The target is a STAS/SEC14 domain-containing protein from Rufibacter, possibly a single domain of it.

Target sequence: MPIQLPFVYYQSHAFTIQYDEARSLGMAIWRGKFSKSDLQEAFLILIHVIDKYRLTRWLADDRKMKSMSEEERNWVFENVVPALLSGPLRRMAILPSEDAKQVEDIDHLVERAGDLGDFALRNFGSEEEALEWLMQE

Starting minibinder sequence: MSRRRRRHFFPYPLTESEKRLIRRLVRRLLAGAAGDGEASEALETAADEIEYLLDNPDPNQTDEILEILFDMLDAVAELRRRR

The predicted pose of the binder on its target:
């Protein structure tokens, strides 16, 4: 059951970012391999969209996303993780990648971050389950 | 220990890698406005301002560049909504 949100904020060959203000929900959809600049671009734009629309919920569709290099993982940990934790986002649902190495990358980032405070992150096997959890009160 | 109003991206001074990222994103945004004369002209002006800031380093350059970049991103997103 494919999910589409009503508005596309940004689209490139590597990823699409969509949002739905009414549900306080954003989404990133990845399409395979990416350059370092694609990754950095995506997260810069993601943080802006979350901040601009004060989004509290995010669906990360990582199913087609490939693994990151060590340099890319370090950059995400140093720049993206703090920005996510300091902003309005409270829940992130992940549709995990088919690439087991990418899943390990995400697991290691979460482990390095430690205590997430009020921010909750969970993996889901289906879009329906992810949305159900994101929308719970 | 959160720093209010401080972005976690692109701390001053910008690295060469970060400058290349900014320039690449600007090029993509200009391409996104192609076919709309007013939007193209506005984004070209914004792109020129970013190039000036990149060529003239100063401690406030990152905040100024991000502000312009986000305005450009919003403008292209608005064009997409109108189409």
């Amino acid at each position: 059951m494919p999910i589409q949100l009503p508005f596309v904020y940004y689209q490139s060959h590597a990823f699409t970012i969509q949002y739905d203000e009414a549900r306080s929900l954003g989404m990133a959809i990845w399409r395979g391999k990416f350059s370092k600049s694609d990754l950095q671009e995506a997260f810069l734009i993601l943080i802006h969209v979350i901040d601009k629309y004060r989004l509290t919920r995010w669906l990360a569709d990582d199913r087609k996303m490939k693994s990151m290099s060590e340099e890319e993982r370090n950059w995400v940990f140093e720049n993206v993780v703090p920005a996510l934790l300091s902003g309005p986002l409270r829940r992130m649902a992940i549709l995990p990648s088919e690439d087991a190495k990418q899943v390990e990358d995400i697991d290691h980032l979460v482990e390095r971050a430690g205590d997430l405070g009020d921010f909750a992150l969970r993996n889901f096997g289906s879009e329906e389950e992810a949305l159900e959890w994101l929308m719970q009160e | 220990m959160s720093r209010r109003r401080r972005r976690h991206f692109f701390p001053y001074p910008l690295t060469e890698s970060e400058k290349r990222l900014i320039r690449r994103l600007v090029r993509r945004l200009l391409a996104g406005a192609a076919g709309d004369g007013e939007a193209s002209e506005a984004l070209e002006t914004a792109a020129d301002e970013i190039e000036y800031l990149l060529d003239n380093p100063d401690p406030n350059q990152t905040d100024e560049i991000l502000e312009i970049l986000f305005d450009m991103l919003d403008a292209v997103a608005e064009l997409r909504r109108r189409r």

All structures and binding effects here are model predictions, and experiments might show something different.

## Trial 1: Phe10Gln and Leu73Ile

Swapping Phe10Gln in the binder's N-terminal loop and Leu73Ile in helix 3 made predicted affinity fall sharply. Phe10 had rested against the target's Leu44, and Leu73 against its Tyr9, Tyr10 and Ile45. The variant could not be placed reliably on the target, so its contacts were unknown. Glutamine is polar, and isoleucine branches closer to the backbone than leucine, so either could have disturbed the hydrophobic fit. Neither swap was kept.

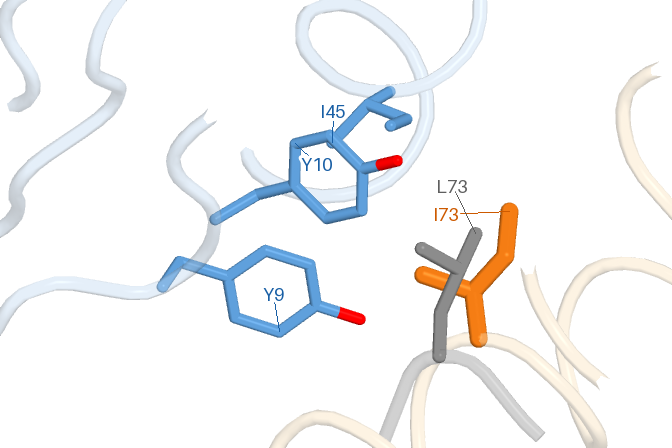
Leu73Ile beside the target's Tyr9, Tyr10 and Ile45, with the old side chain gray, the new one orange and target residues blue. The close-ups each come from a single predicted structure, whose polar contacts are dashed; some don't hold up in repeat predictions, and the text doesn't count them.

## Trial 2: Asp48Ala

Asp48Ala, in helix 2 of the binder, left predicted affinity about level. Neither side chain held a lasting contact with the target, so removing the charge probably changed little at the interface. The starting design stayed in place.

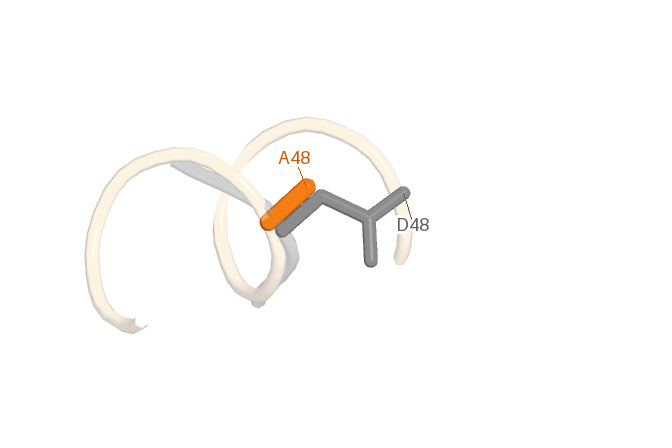
Asp48Ala, with no target residue near enough to draw.

## Trial 3: Ser17Asn and Arg80His

With Ser17Asn in helix 1 and Arg80His in helix 3, the modelled interface was about as good as before. Ser17 had only grazed the target's Lys36, and asparagine grazed Lys36 and Glu71. Arg80 had lain against the target's Val8 and hydrogen-bonded to the backbone of its Tyr9, and the shorter histidine did neither. Elsewhere, the binder's Arg5 met the target's Gly87, while Leu25 left the target's Tyr10. Arg80's contacts seemed dispensable in this combination, but the pair was not adopted.

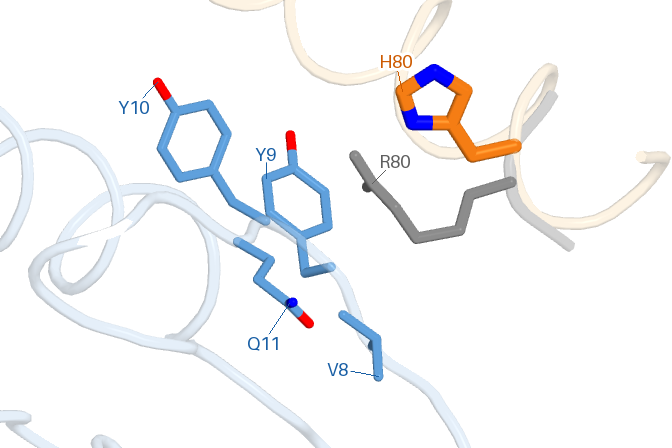
Arg80His near the target's Val8, Tyr9, Tyr10 and Gln11.

## Trial 4: Tyr12Arg

The loop swap Tyr12Arg was expected to help, and it gave the best design so far. Tyr12 had made no persistent contact, whereas arginine, long and able to donate hydrogen bonds, just reached the target's Asn79. More changed nearby. The binder's Phe10 moved from the target's Leu44 to its Trp75, Ser17 gained a hydrogen bond to the target's Lys36, and Glu18 gained one to Trp75. The benefit may therefore have come from resettling the loop and the start of helix 1.

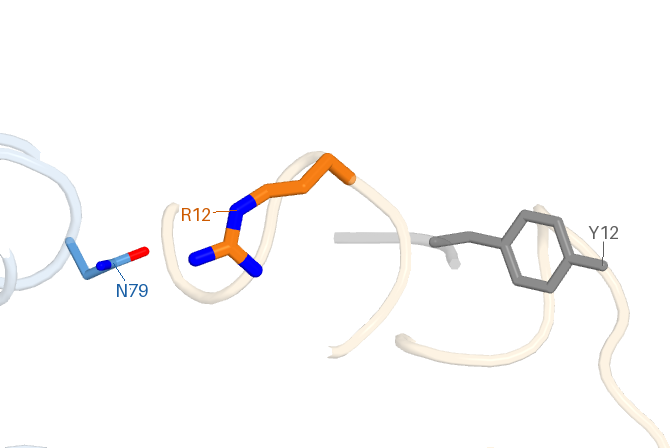
Tyr12Arg beside the target's Asn79.

## Trial 5: Ala77Leu

Ala77Leu, in helix 3, underperformed the Arg12 design in silico. Both alanine and leucine sat against Tyr9 on a target strand, so the contacts alone did not explain the decline. The larger side chain found no new partner and may have crowded a spot where the helix lay close to the target. Alanine was retained.

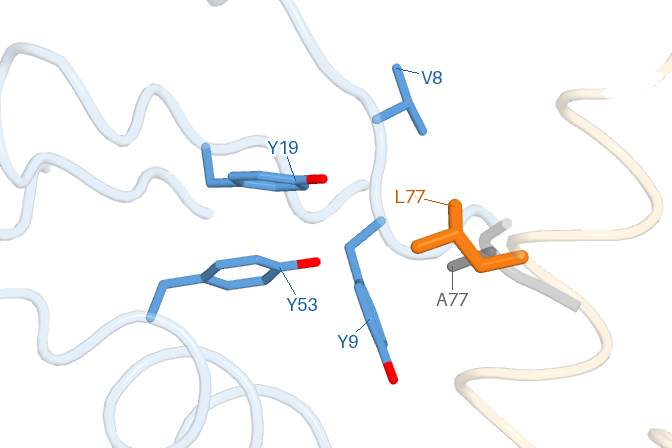
Ala77Leu among the target's Val8, Tyr9, Tyr19 and Tyr53.

## Trial 6: Arg24Asp

Reversing a charge in helix 1 with Arg24Asp made little difference to predicted affinity. Arg24 had formed a hydrogen bond with the target's Ser37 and a salt bridge with its Asp38, and aspartate lost both. Exposed polar pairs compete with water and can contribute less than their appearance suggests, which may have been the case here. The swap was set aside.

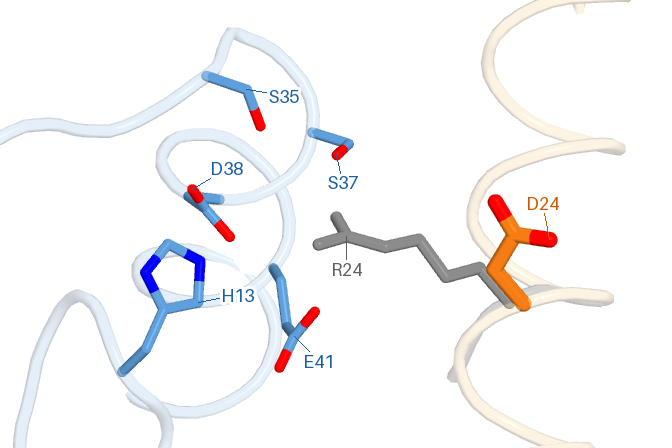
Arg24Asp near the target's Ser37, Asp38 and Glu41.

## Trial 7: Leu25Trp and Leu29Phe

The modelled interface deteriorated greatly when Leu25Trp and Leu29Phe were made together in helix 1. Leu25 had nestled against the target's Tyr10 and Glu41. Tryptophan hydrogen-bonded to that tyrosine and pressed on Glu41, Leu44 and Ile45, while position 29 only brushed it with either side chain. In the binder's loop, Phe10 regained the target's Leu44, but Phe9 lost Asn79 and Val80.

A wider footprint at position 25 thus did not mean a better fit. The added bulk may have shifted the binder, though the two swaps could not be judged separately. Both were discarded.

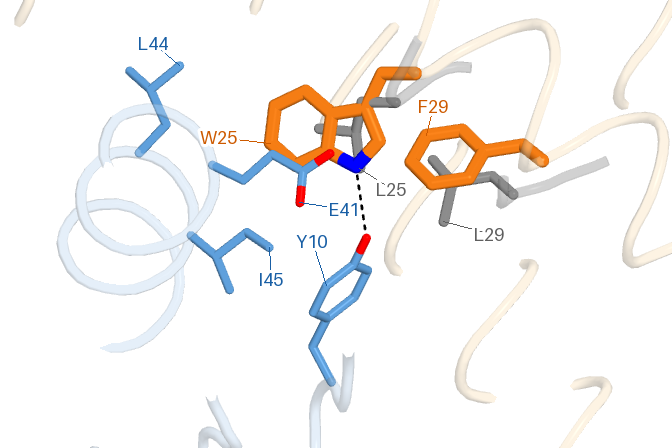
Leu25Trp and Leu29Phe with the target's Tyr10, Glu41, Leu44 and Ile45.

## Trial 8: Arg24Glu and Leu73Ile

Combining Arg24Glu in helix 1 with Leu73Ile in helix 3 gave what was expected to be a much weaker binder. Glutamate gave up arginine's bonds to the target's Ser37 and Asp38, and only skimmed Ser37. Isoleucine kept the target's Tyr9 and Ile45 but lost its Tyr10. Further along helix 3, Asp74 lost a backbone hydrogen bond with the target's Tyr9, and Arg81 parted from its Phe7.

Because an acidic residue at 24 had been tolerated in trial 6, and Leu73Ile also featured in trial 1, isoleucine was the likelier cause. Its branching may have unseated helix 3 from the target strand, but it was never tested alone. The pair was dropped.

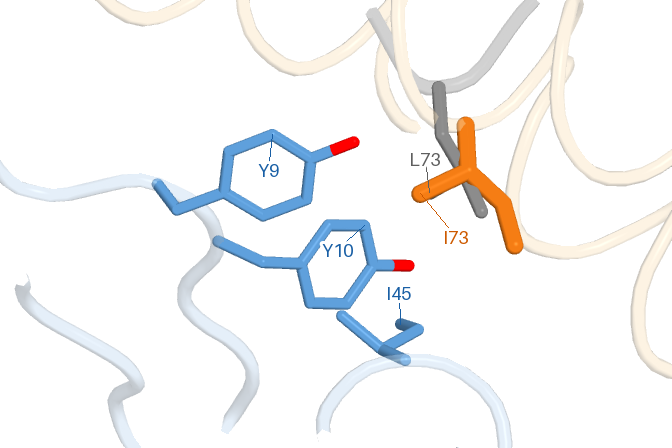
Leu73Ile against the target's Tyr9, Tyr10 and Ile45.

## Trial 9: Arg5Ala and Phe9Thr

The loop swaps Arg5Ala and Phe9Thr performed on a par with the best design so far in silico. Alanine removed a salt bridge to the target's Asp51. Phe9 had covered the target's Leu44, Ile47, Asn79 and Val80, while the small threonine made only glancing contact with that patch. The binder's neighbouring Phe10 picked up Leu44 and Asn79, so a second aromatic ring may have compensated for the missing one. Neither swap went forward.

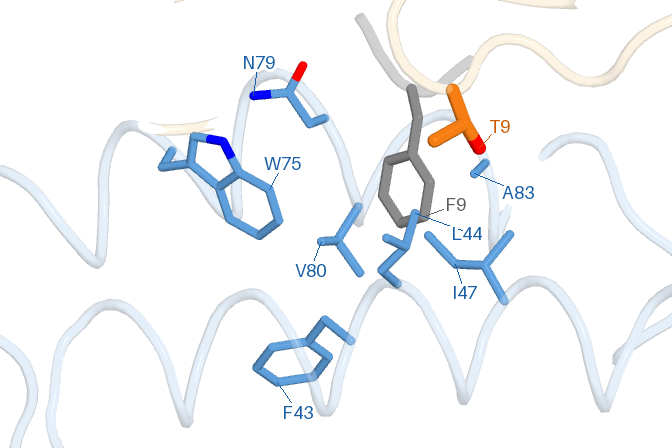
Phe9Thr by the target's Leu44, Ile47, Trp75, Asn79 and Val80.

## Trial 10: His8Phe

His8Phe, also in the loop, was expected neither to help nor to hurt. Histidine had leaned on the target's Pro82 and Ala83 and hydrogen-bonded to Ser86. Phenylalanine, whose ring lacks polar atoms, lay loosely near Ile47 and Asn79 instead. The histidine's contacts apparently mattered little, and the best design so far was unchanged.

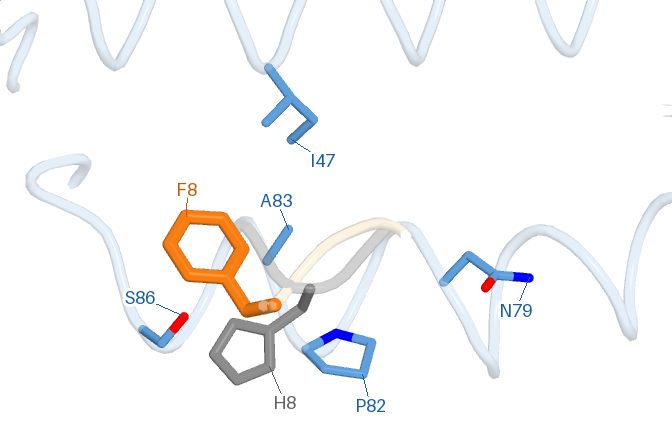
His8Phe near the target's Ile47, Asn79, Pro82, Ala83 and Ser86.

## Trial 11: Leu21Lys

Predicted affinity fell steeply with Leu21Lys in helix 1. Leucine had fitted against Ser37, Gln40 and Glu41 on a target helix. Lysine kept Ser37 and Gln40 but lost Glu41, forming no salt bridge despite their opposite charges. The binder's Ser17 also lost its hydrogen bond to the target's Lys36. Although these neighbours are polar, the site probably favored a nonpolar side chain lying along them, where an unpaired charge would be costly to shield from water. The swap was rejected.

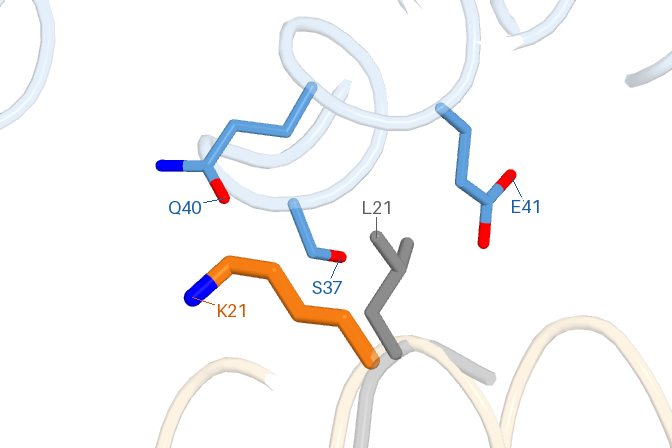
Leu21Lys beside the target's Ser37, Gln40 and Glu41.

## Trial 12: Leu21Met and Arg28Lys

With Leu21Met and Arg28Lys in helix 1, the modelled interface improved, and this became the best design so far. Methionine preserved leucine's contacts with the target's Ser37, Gln40 and Glu41 and extended to Leu44. Lys28 kept arginine's salt bridge with Glu41 and added a hydrogen bond to the target's Tyr10. Elsewhere, the binder's Phe10 settled against the target's Asn79, Leu25 reached its Ile45, and Ser17 hydrogen-bonded to its Gln40.

Methionine offers length and flexibility without lysine's charge, which plausibly suited position 21. The credit nevertheless belonged to the pair, since neither swap was made alone.

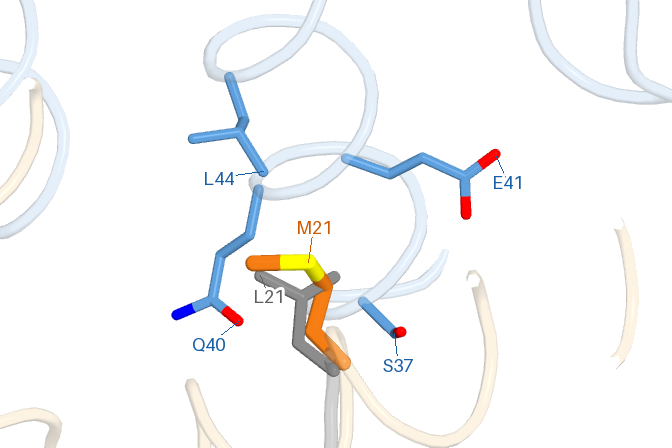
Leu21Met against the target's Ser37, Gln40, Glu41 and Leu44.

## Trial 13: Arg12Tyr and Lys28Arg

Restoring two starting residues, with Arg12Tyr in the loop and Lys28Arg in helix 1, was expected to hurt. Arg12 had by now formed a hydrogen bond to the target's Asn79, which tyrosine did not replace. Arg28 made the same bonds as lysine, to the target's Tyr10 and Glu41. The binder's Phe10 lost Asn79, and Leu25 lost Ile45. Together with trial 4, this pointed to the loss of Arg12 as the more probable cause, although position 28 may have contributed. Arg12 and Lys28 stayed.

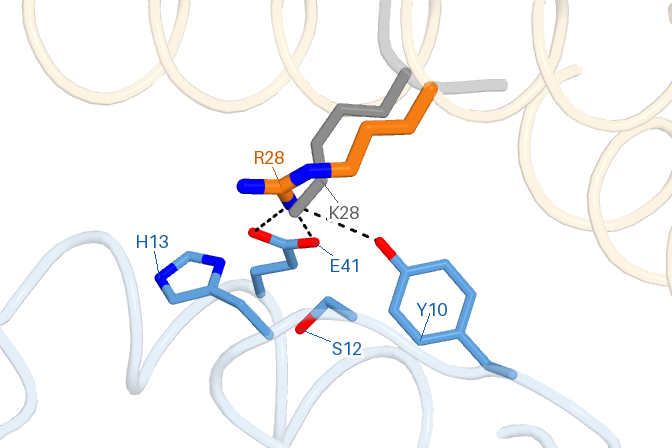
Lys28Arg near the target's Tyr10, Ser12, His13 and Glu41.

## Trial 14: Asp55Arg and Pro57Gly

Asp55Arg in helix 2 and Pro57Gly in the following loop had no clear effect on predicted affinity. Neither position engaged the target before or after, which probably explained why a reversed charge and a more flexible backbone were tolerated. They were not carried forward.

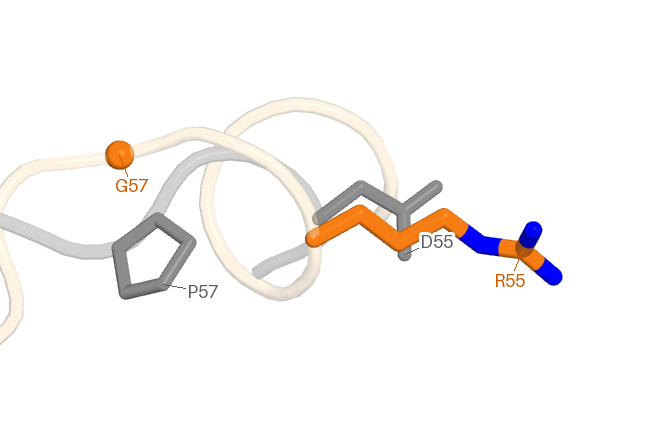
Asp55Arg and Pro57Gly, with no target residue close enough to show.

## Trial 15: Ala31Val

The variant carrying Ala31Val in helix 1 was expected to bind about as well as the best design so far. Like alanine, valine made no sustained contact with the target, so its extra nonpolar surface apparently had nothing to cover. Alanine remained.

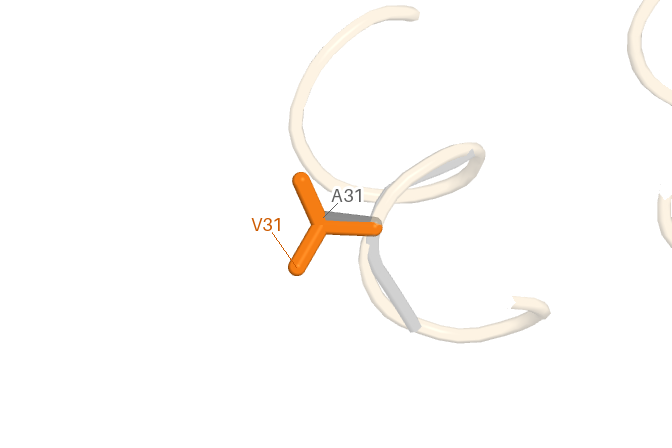
Ala31Val, with no target residue in drawing range.

## Trial 16: Arg4Ala and His8Leu

Predicted affinity held steady with the loop swaps Arg4Ala and His8Leu, which were not kept. Neither position had a stable partner on the target with either side chain. His8 had already lost its earlier contacts, suggesting that this stretch was loosely held. The binder's Arg24 lost its hydrogen bond to the target's Ser37 without evident cost.

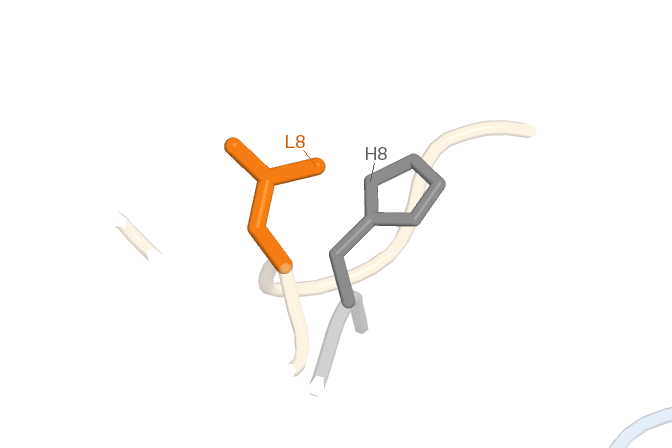
His8Leu, with no target residue near enough to draw.

## Trial 17: Arg4Ala and Gln61Glu

Pairing Arg4Ala in the loop with Gln61Glu in helix 3 produced no appreciable change in silico. Both swaps made the binder more negative, but at positions that stayed free of the target. The bond from the binder's Arg24 to the target's Ser37 again disappeared. The pair was left out.

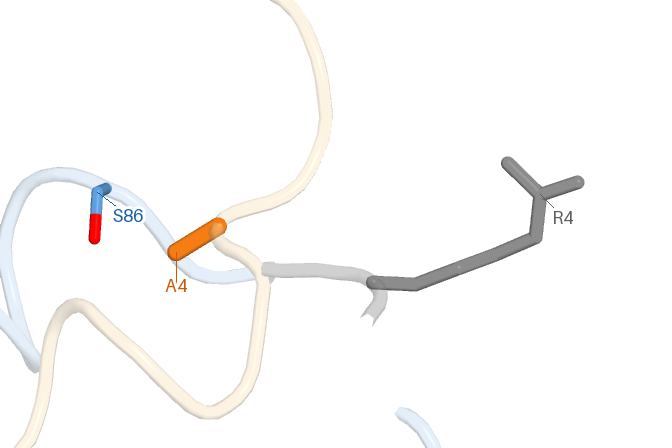
Arg4Ala near the target's Ser86, with the old binder laid onto the new pose.

## Trial 18: Arg4Ala

On its own, Arg4Ala left the modelled interface essentially as it was. Neither arginine nor alanine held on to the target, supporting the view that this loop charge contributed little. Arg4 was retained.

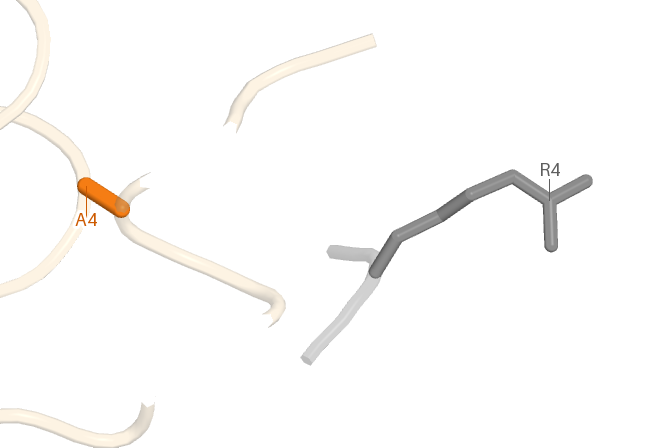
Arg4Ala, with the old binder laid onto the new pose and no target residue close enough to show.

## Trial 19: Arg4Ala and Glu49Arg

Arg4Ala in the loop with Glu49Arg in helix 2 was expected to give neither a stronger nor a weaker binder. Neither site made a lasting target contact before or after. Once more, the binder's Arg24 let go of the target's Ser37, consistent with the tolerance seen in trial 6. These swaps were not adopted.

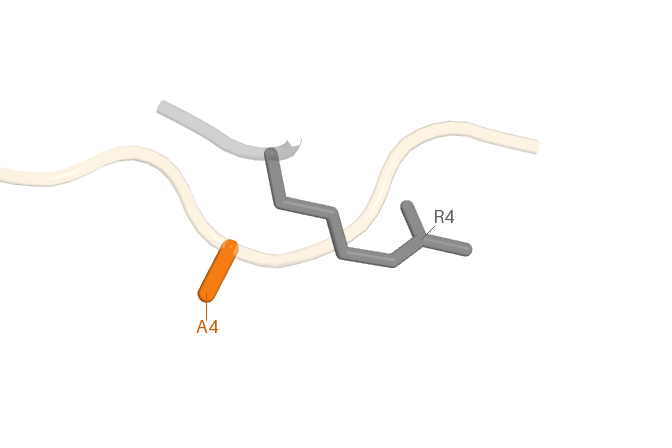
Arg4Ala, with the old binder laid onto the new pose and no target residue within drawing range.

## What the predictions favor

The best design overall came from trial 12 and carried Tyr12Arg, Leu21Met and Arg28Lys. Its interface was modelled with confidence, and it was expected to be a much stronger binder than the starting design.

Final sequence: MSRRRRRHFFPRPLTESEKRMIRRLVRKLLAGAAGDGEASEALETAADEIEYLLDNPDPNQTDEILEILFDMLDAVAELRRRR

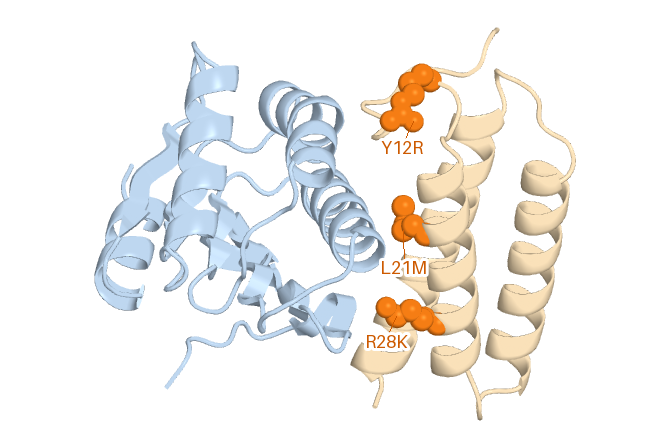
The whole final complex, with the target pale blue, the binder pale orange and the side chains that differ from the start as orange spheres.

The predictions favor close-fitting nonpolar side chains along the target helix bearing Glu41, Leu44 and Ile45, and along the strand bearing Tyr9 and Tyr10. On the binder, this means methionine or leucine at 21, leucine at 25 and 73, and a small alanine at 77. Leu66 and Phe70 also covered the target's Leu44, and Asp74 bonded to its Tyr9, His48 and Lys52, though these three binder positions were never varied.

Around that core, the predictions favor arginine at 12, reaching the target's Asn79, and an aromatic ring at 9 or 10 over the patch around Leu44, Trp75 and Asn79. Both designs that advanced had a positive residue at 28 paired with the target's Glu41, with lysine in the final one. Position 24, the start of the N-terminal loop and the tested sites away from the interface appeared to offer little gain.

The changes to avoid are lysine at 21 and leucine at 77, each unfavorable on its own in the models. The predictions also argue against large aromatics at 25 and 29 together, and against isoleucine at 73 and glutamine at 10, although these were seen only in combinations.